The target is a PapB/FocB family fimbrial expression transcriptional regulator from Neptuniibacter halophilus: MFKKGKTSPEHVALLLEQVPIRAGSQAVRDAATEYMVNGGSQPEIAAKYEVEQASISRLVSRLRELNDWAVNVAKYND

The starting binder is an antibody Fv: VH: EVQLQESGPSLVKPSQTLSLTCSVTGDSVTSLNLSWIRKFPGNKLEYMGYITPLGSTAYHPSLKSRISITRDTSKNQHYLQLSSVTTEDTATYYCANILRGYWGEGTLVTVSA VL: DIVLTQSPATLSVTPGDSVSLSCRASQSVGSSLHWYQQKSHESPRLLIKYASTLMSGIPSRFSGSGSGTDFTLSINSVETEDFGMYFCQQHYLWPLTFGGGTKLEIK

Computed backbone of the complex, before any changes:
Amino acid sequence: MFKKGKTSPEHVALLLEQVPIRAGSQAVRDAATEYMVNGGSQPEIAAKYEVEQASISRLVSRLRELNDWAVNVAKYND
Amino acid sequence: EVQLQESGPSLVKPSQTLSLTCSVTGDSVTSLNLSWIRKFPGNKLEYMGYITPLGSTAYHPSLKSRISITRDTSKNQHYLQLSSVTTEDTATYYCANILRGYWGEGTLVTVSA
Amino acid sequence: DIVLTQSPATLSVTPGDSVSLSCRASQSVGSSLHWYQQKSHESPRLLIKYASTLMSGIPSRFSGSGSGTDFTLSINSVETEDFGMYFCQQHYLWPLTFGGGTKLEIK
């Protein structure tokens, strides 16, 4: 399932493969991963990874959109 | 309280590899984003790169072919390696966690024949 | 790379004066700009993060303002311990960059 603190590391990694890697984005990608896998507050995670909270929020929203797209596509399989 | 301390040789010859250690106390290296920054003669600062709590790294483009940032979680240490140094790499090197304001004392590394 | 231009390069003041230090970015960095103080033989000290958030333990005579490309560090009634170098640093776009610094000196 795609939910804060409940998403497997493998699930997050698969979605991140579809997000273009920009130079220096490693920290925000890791922060979003921690948020989805372990949960917790975005402000505290932002401080831990030295990124803006808004960057975490934007990336999580992008991953949710990708997940929703994948779920919709899956309706046409089998 | 988190403390950071750099260590390594103060003199390195051109073409060699500069190797520095950042020792962390008061928190785990898996709980801190850690950056390497250097200050050149003349007070110019350069952000060299970082390693995340999950171990991912990012490097300044001008250094990407020569730099490596690694860690040893059992020793609670981070490492900087900079290969093929020249006299232009002479600087004071700092390890830091920027947003919490934790900086090591810095270590001067001179590259000289 | 985002270039940060600090002015003036040197600012000579008497204790008790109020001063403003400028940092201008070559493109917008939003509010992702930090201010540091570095005294002789010391490590940089983070004063202000994200343009205006004063770090714990920093005297309230320090304040920051601005967004986008123009940022100001203000010191109200400079004290003798405030003399030294001041750097801005952008945290918006990789690679992260620092300004060239402003030296705050007595006189």
């Amino acid at each position: 399932m795609f939910k804060k603190g409940k998403t497997s590391p493998e699930h997050v990694a698969l979605l991140l493969e579809q997000v273009p890697i920009r130079a220096g984005s490693q920290a925000v990608r890791d922060a979003a991963t921690e948020y989805m896998v372990n949960g917790g507050s975005q402000p505290e995670i932002a401080a831990k990874y030295e990124v803006e909270q808004a960057s975490i929020s934007r990336l999580v929203s992008r991953l949710r959109e990708l997940n929703d797209w994948a779920v919709n596509v899956a309706k046409y399989n089998d | 309280e988190v403390q950071l301390q750099e260590s390594g040789p103060s003199l390195v010859k051109p073409s060699q590899t500069l190797s520095l250690t950042c020792s962390v106390t008061g928190d785990s290296v898996t709980s801190l984003n850690l950056s390497w920054i250097r200050k050149f003669p003349g007070n110019k600062l350069e952000y060299m790169g970082y390693i995340t709590p999950l171990g991912s790294t990012a490097y300044h483009p001008s250094l990407k072919s020569r730099i490596s940032i690694t860690r040893d979680t059992s020793k609670n240490q981070h490492y900087l390696q900079l290969s093929s140094v020249t006299t232009e790499d002479t600087a004071t090197y700092y390890c830091a966690n920027i947003l919490r304001g934790y900086w090591g004392e810095g270590t001067l590394v001179t590259v000289s024949a | 790379d985002i270039v940060l231009t600090q002015s003036p390069a040197t600012l000579s003041v008497t204790p008790g004066d109020s001063v403003s230090l400028s940092c201008r970015a070559s493109q917008s960095v939003g509010s992702s700009l930090h201010w540091y103080q570095q005294k002789s033989h010391e490590s940089p000290r983070l004063l202000i993060k994200y343009a205006s958030t004063l770090m714990s333990g920093i005297p309230s005579r320090f304040s920051g303002s601005g967004s986008g490309t123009d940022f100001t560090l203000s010191i109200n009634s400079v004290e003798t311990e405030d003399f030294g170098m001041y750097f801005c640093q952008q945290h918006y776009l990789w690679p992260l960059t620092f300004g060239g610094g402003t030296k705050l000196e007595i006189k």

The site comprises Ser25, Gln26, Ala27, Asp30, Lys48 and Tyr49 in helices, and Ala23, Gly24, Glu50, Val51 and Glu52 in loops. Binder residues are marked HC (heavy chain) or LC (light chain) and numbered sequentially along each chain; unmarked residues are the target's. Every structure and effect here is computed, not measured. Each mutant is built on and compared with the running best, initially the starting binder.

What does HC T52N/LC S32R do? HC Thr52 in CDR-H2 lies against Ala27, Asp30 and Tyr49, hydrogen bonding to Asp30. LC Ser32 in CDR-L1 hydrogen bonds to Glu52.

Result: A large predicted loss, with no reliable pose. Asparagine may fit threonine's niche poorly, or arginine may be too bulky despite its suitable charge.

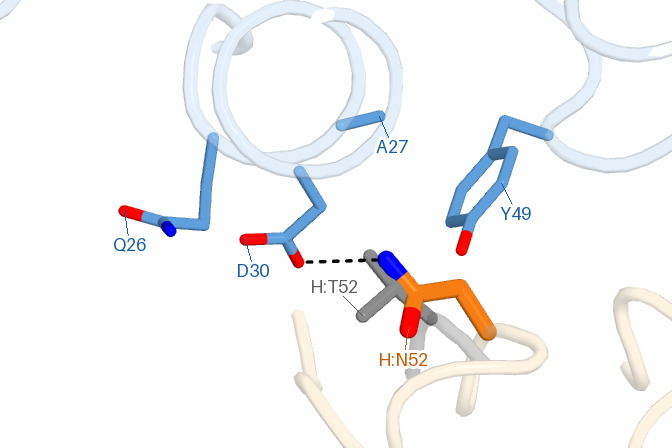
HC T52N near Gln26, Ala27, Asp30 and Tyr49, with the old side chain gray, the new one orange and target residues blue. Dashes in these pictures mark polar contacts in a single prediction; the text goes by what most predictions agree on, which may be fewer bonds.

How does HC Y50K/I98T fare? HC Tyr50 in CDR-H2 hydrogen bonds to the backbone of Gly24, Gln26 and Ala27 and rests against the last two. HC Ile98 in CDR-H3 bonds to Glu50 through its own backbone.

Result: The pair is predicted to be severely damaging, leaving the pose uncertain. Lysine probably cannot replace a rigid ring and its hydroxyl, though HC Thr98 may contribute.

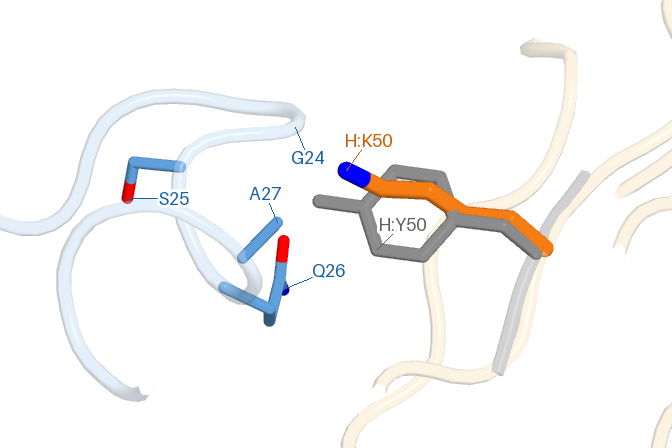
HC Y50K overlaid on the earlier pose, beside Gly24 to Ala27.

What about HC N33I/I98D? HC Asn33 in CDR-H1 bonds backbone to backbone with Lys48, touches Tyr49 and Glu50, and hydrogen bonds to Glu50, as does the HC Ile98 backbone.

Result: Predicted binding is far weaker, and no dependable pose emerges. Isoleucine's side chain cannot hydrogen bond, and aspartate may repel Glu50.

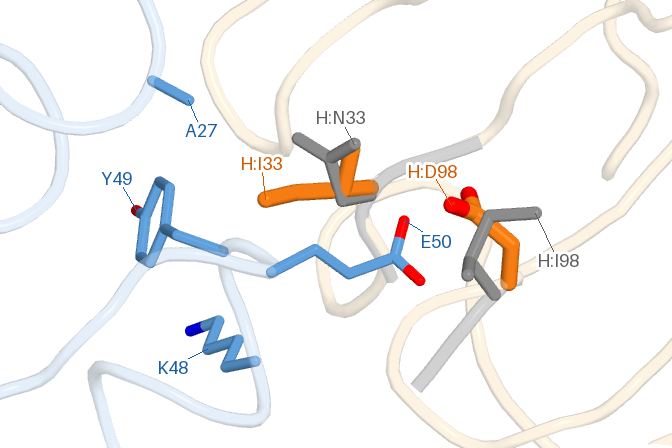
HC N33I/I98D overlaid on the earlier pose, near Lys48, Tyr49 and Glu50.

What happens with HC N33Q/I98L, at the same positions facing Lys48, Tyr49 and Glu50?

Result: A predicted gain, making this the running best. HC Gln33 still touches Tyr49 and Glu50 but trades the old hydrogen bonds for one to the Tyr49 backbone. HC Leu98 keeps the backbone bond to Glu50, while LC His91 stops packing against that residue. The longer amide or reshaped hydrophobic side chain may fit better; their shares are unknown.

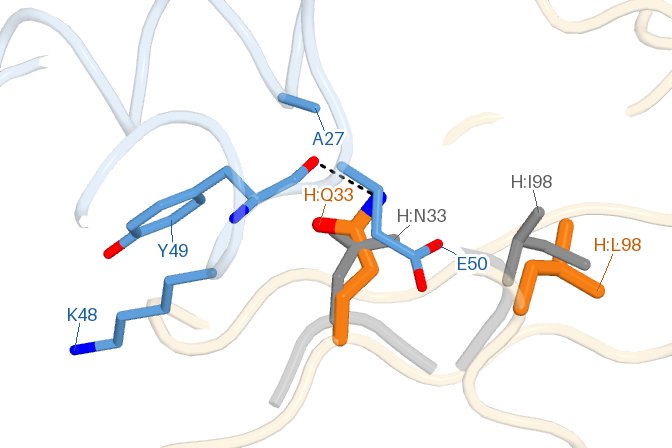
HC N33Q/I98L near Lys48, Tyr49 and Glu50.

What follows from HC S35N/LC H91R? HC Ser35 in CDR-H1 only grazes Glu50, and LC His91 in CDR-L3 hydrogen bonds to the Glu50 backbone.

Result: This mutant is predicted to bind more tightly and becomes the running best. HC Asn35 reaches Glu50 with a hydrogen bond, and LC Arg91 preserves the bond to its backbone. An added donor and a positive charge both plausibly suit this acidic residue.

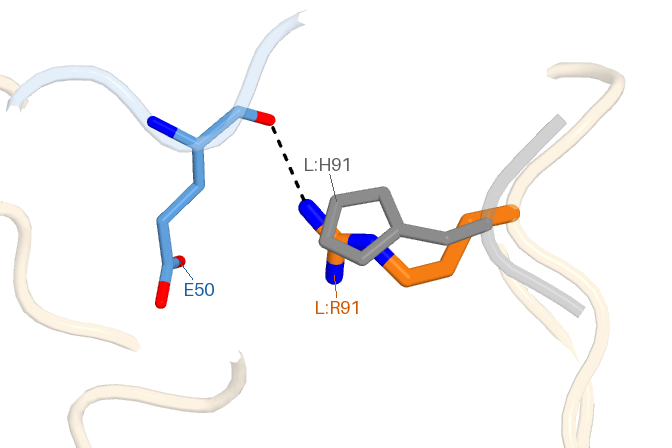
LC H91R beside Glu50.

How does HC S56T/LC R91S compare? HC Ser56 in CDR-H2 touches Gln26 and hydrogen bonds to Asp30. LC Arg91 bonds to the Glu50 backbone.

Result: A predicted loss. HC Thr56 retains serine's contacts, whereas LC Ser91 leaves Glu50 and merely brushes Glu52. That makes the shortened, uncharged LC side chain the likelier cause.

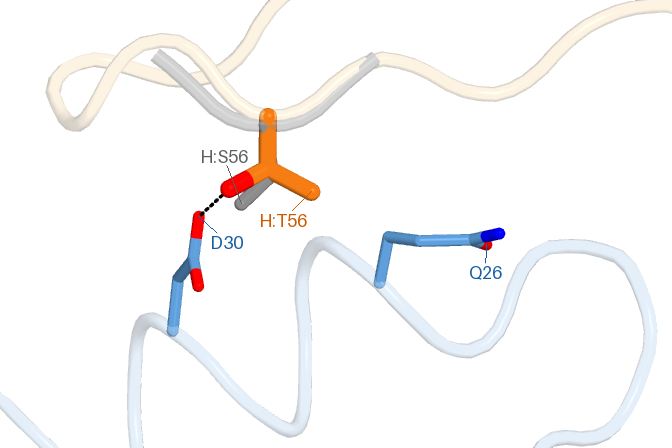
HC S56T beside Gln26 and Asp30.

What does HC S31H/L99Y change? HC Ser31 in CDR-H1 skims Lys48. HC Leu99 in CDR-H3 lies against Glu50 and bonds to it through its own backbone.

Result: The pair is predicted to be tolerated, without displacing the running best. HC His31 stays peripheral. HC Tyr99 keeps the Glu50 contacts and reaches Ala47, but LC Arg91 loses its bond to the Glu50 backbone, perhaps cancelling any benefit.

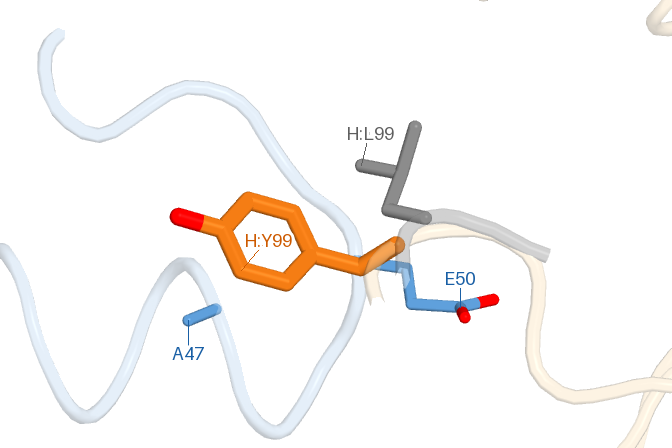
HC L99Y beside Ala47 and Glu50.

Where does HC L98W/LC Y50F lead? The HC Leu98 backbone bonds to Glu50, while LC Tyr50 in CDR-L2 now has only slight contact with Glu52.

Result: Predicted binding weakens. HC Trp98 keeps the bond and adds packing against Glu50, and LC Phe50 settles against Glu52. These contacts do not explain the loss, and show that more contact need not mean a better design.

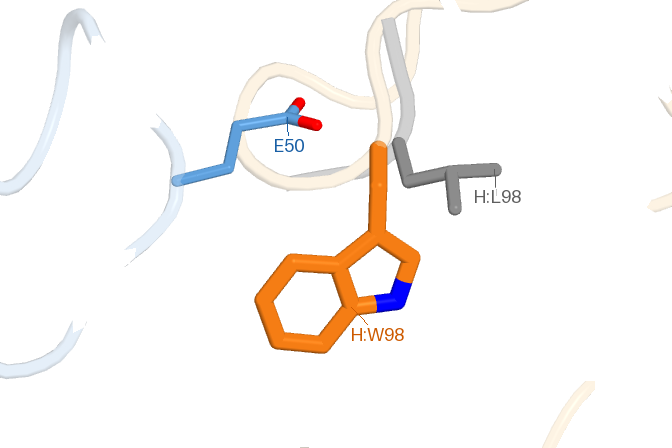
HC L98W beside Glu50.

What is the effect of HC Y50M/L54F? HC Tyr50 bonds to the backbone at Gly24, Gln26 and Ala27. HC Leu54 in CDR-H2 covers Asp30 and Tyr49.

Result: The predicted loss is large. HC Met50 scarcely reaches Gln26 and Ala27 and makes none of tyrosine's hydrogen bonds. HC Phe54 keeps Asp30 but exchanges Tyr49 for Thr33. Either lost grip could matter.

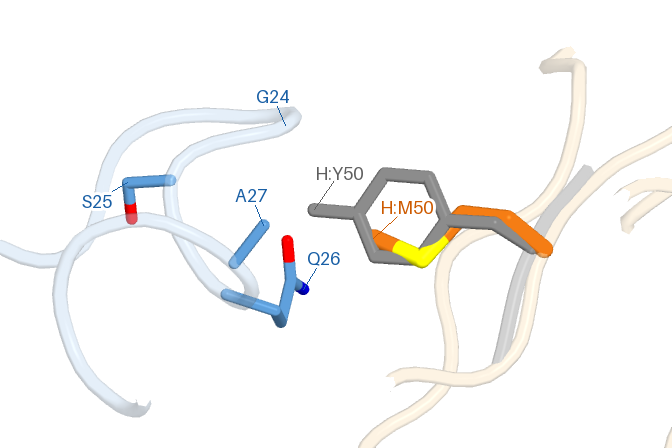
HC Y50M beside Gly24 to Ala27.

How about HC Y50D/A58P? Alongside HC Tyr50 and its bonds to the target backbone, HC Ala58 in CDR-H2 lightly touches Gly24 and Gln26.

Result: These edits are predicted to be severely damaging, and the pose is unresolved. Aspartate is probably too short to stand in for tyrosine, and proline may distort the binder's backbone.

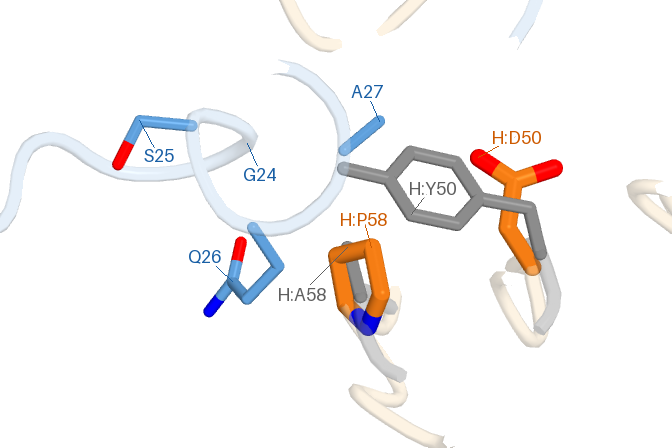
HC Y50D/A58P overlaid on the earlier pose, beside Gly24 to Ala27.

What does LC S32N do alone? In the running best, LC Ser32 only just reaches Glu52.

Result: The edit is predicted to be advantageous and is carried forward. LC Asn32 hydrogen bonds to Glu52 and nestles against it, probably thanks to its longer reach. Elsewhere, LC Arg91 gains a salt bridge with Glu50 and the HC Thr57 backbone bonds to Gln26, while HC Asn97 loses a hydrogen bond to Glu50.

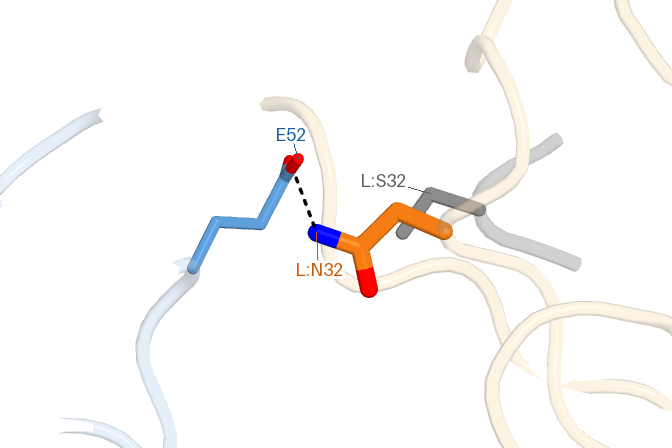
LC S32N beside Glu52.

How does HC A58V/L99I perform? HC Ala58 skirts Gly24 and Gln26, and HC Leu99 holds Glu50 by packing and a backbone bond.

Result: Much weaker binding is predicted, although both new residues keep the old contacts. HC Tyr50 and HC Thr57 lose their hold on Gln26, while HC Gln33 gains a backbone bond with Lys48 and HC Asn97 bonds to Glu50 again. The beta-branched side chains may shift the binder away from Gln26.

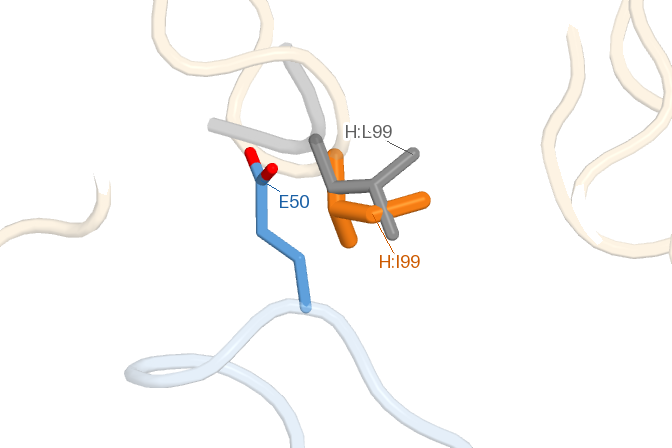
HC L99I beside Glu50.

What comes of HC T30R/LC Y92G? HC Thr30 in CDR-H1 is at the edge of Lys48, and LC Tyr92 in CDR-L3 at the edge of Glu52.

Result: The pair is predicted to be tolerated, and the running best stays. HC Arg30 remains marginal, LC Gly92 has no consistent contact, and HC Thr57 loses its bond to Gln26. Both edited positions seem to contribute little.

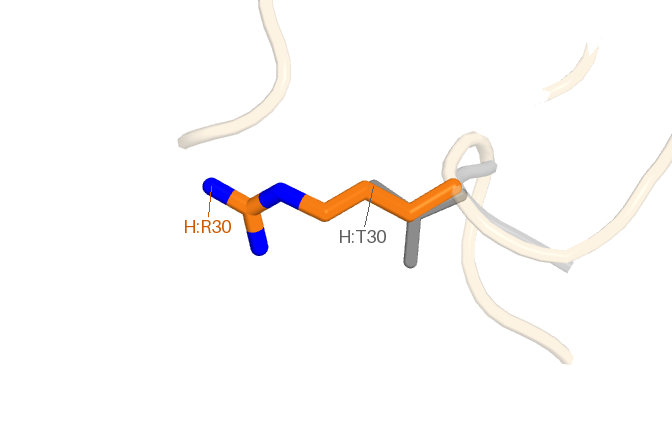
HC T30R, with no target residue close enough to draw.

What about HC P53F/LC Y50R? HC Pro53 in CDR-H2 sits against Lys48 and Tyr49, and LC Tyr50 now leans on Glu52.

Result: A large predicted loss, without a trustworthy pose. Phenylalanine may crowd the target or alter the loop's turn. Any attraction between arginine and Glu52 fails to rescue the pair.

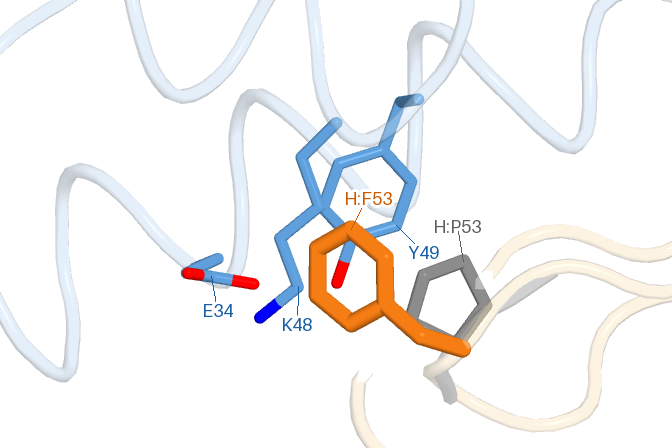
HC P53F overlaid on the earlier pose, near Glu34, Lys48 and Tyr49.

What happens with HC Q33S/L54I? HC Gln33 bonds to the Tyr49 backbone and touches Tyr49 and Glu50. HC Leu54 spans Asp30 and Tyr49.

Result: The mutant is predicted to bind far more weakly. HC Ser33 bonds to the Lys48 backbone and still touches Glu50, HC Ile54 retains only Asp30, and HC Thr57 loses its Gln26 bond. Both edited residues release Tyr49, a plausible cause.

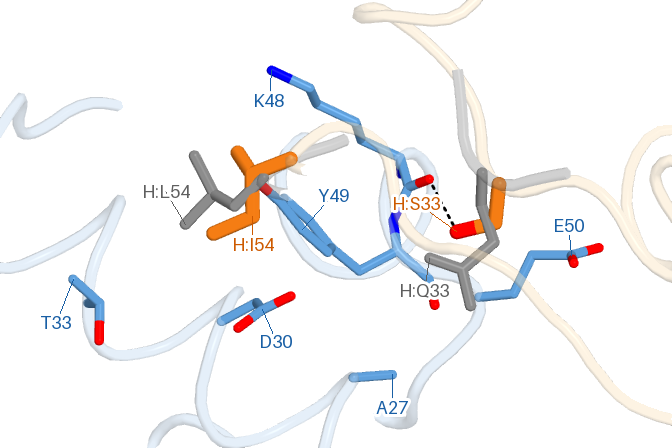
HC Q33S/L54I near Asp30, Lys48, Tyr49 and Glu50.

How does HC S56W/LC W94R turn out? HC Ser56 touches Gln26 and bonds to Asp30. LC Trp94 in CDR-L3 lies over Ala23 and Gly24.

Result: The predicted damage is severe, and no pose can be assigned with confidence. Tryptophan may overfill serine's space, while arginine removes a broad ring from a patch with no acidic side chain.

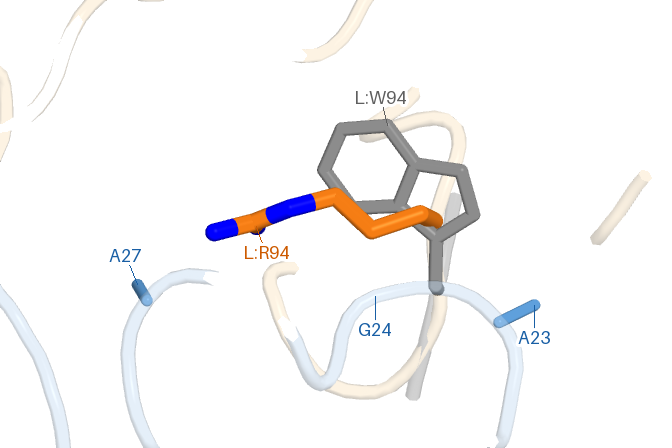
LC W94R overlaid on the earlier pose, near Ala23, Gly24 and Ala27.

What does HC Y50F/P53S do? HC Tyr50 supplies both packing and hydrogen bonds around Gln26 and Ala27, and HC Pro53 touches Lys48 and Tyr49.

Result: A large predicted loss. HC Phe50 keeps the packing but, lacking a hydroxyl, loses the hydrogen bonds. HC Ser53 touches and bonds to Tyr49 but leaves Lys48, and HC Gln33 stops packing against Glu50. The missing hydroxyl is a likely cause, though losing proline may also count.

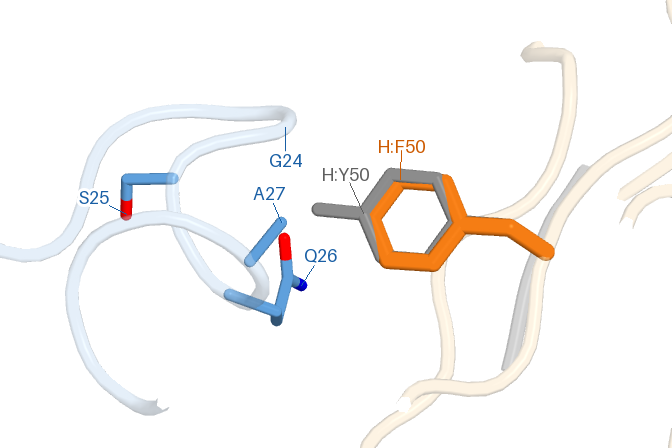
HC Y50F beside Gly24 to Ala27.

What does HC Y50H do alone, replacing the tyrosine that bonds to the backbone of Gly24, Gln26 and Ala27?

Result: Predicted binding is far weaker. HC His50 only brushes Ala27, and a new bond from HC Gln33 to Glu50 does not compensate. This single edit shows that the position matters in the model; a polar ring apparently needs tyrosine's reach as well.

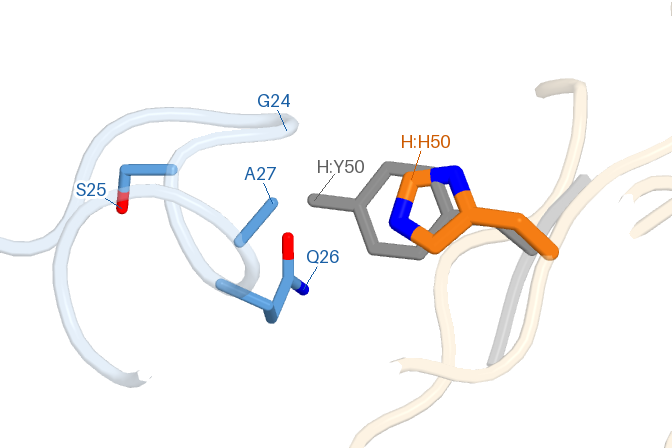
HC Y50H beside Gly24 to Ala27.

The best design overall carries HC N33Q/S35N/I98L and LC S32N/H91R, with a confidently modelled interface and a large predicted gain over the start: VH: EVQLQESGPSLVKPSQTLSLTCSVTGDSVTSLQLNWIRKFPGNKLEYMGYITPLGSTAYHPSLKSRISITRDTSKNQHYLQLSSVTTEDTATYYCANLLRGYWGEGTLVTVSA VL: DIVLTQSPATLSVTPGDSVSLSCRASQSVGSNLHWYQQKSHESPRLLIKYASTLMSGIPSRFSGSGSGTDFTLSINSVETEDFGMYFCQQRYLWPLTFGGGTKLEIK

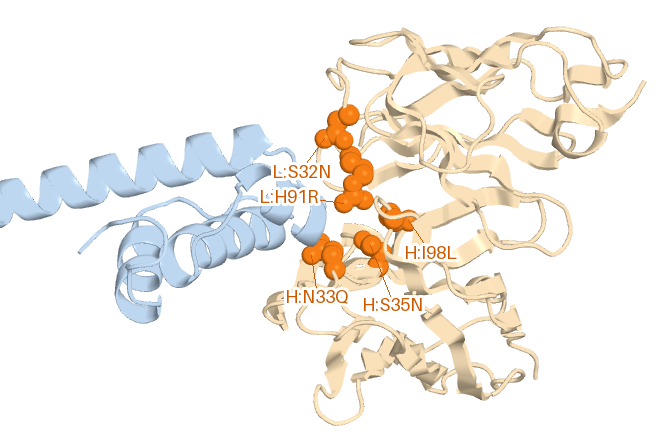
The final complex, with the target pale blue, the binder pale orange and side chains that differ from the start as orange spheres.

For this target, the predictions most clearly favor tyrosine at HC 50, with its ring against Gln26 and Ala27 and its hydroxyl available to the backbone there and at Gly24. Every mutant replacing it shows a large predicted loss. Nearby, they favor keeping the small hydroxyl side chains of HC Thr52 and HC Ser56 for Asp30, HC Pro53 and HC Leu54 against Tyr49, and LC Trp94 over Ala23 and Gly24, though this evidence comes from paired edits.

Around Tyr49, Glu50 and Glu52, the predictions favor hydrogen-bond donors with enough reach: HC Gln33, HC Asn35, LC Asn32 and the positively charged LC Arg91. HC Leu98 and HC Leu99 hold Glu50 through their backbones, and LC Tyr50 rests against Glu52. HC 30, HC 31 and LC 92 appear permissive. The predictions argue against acidic side chains near Glu50, extra bulk in the close-fitting CDR-H2, and edits that loosen the hold on Gln26 or Tyr49.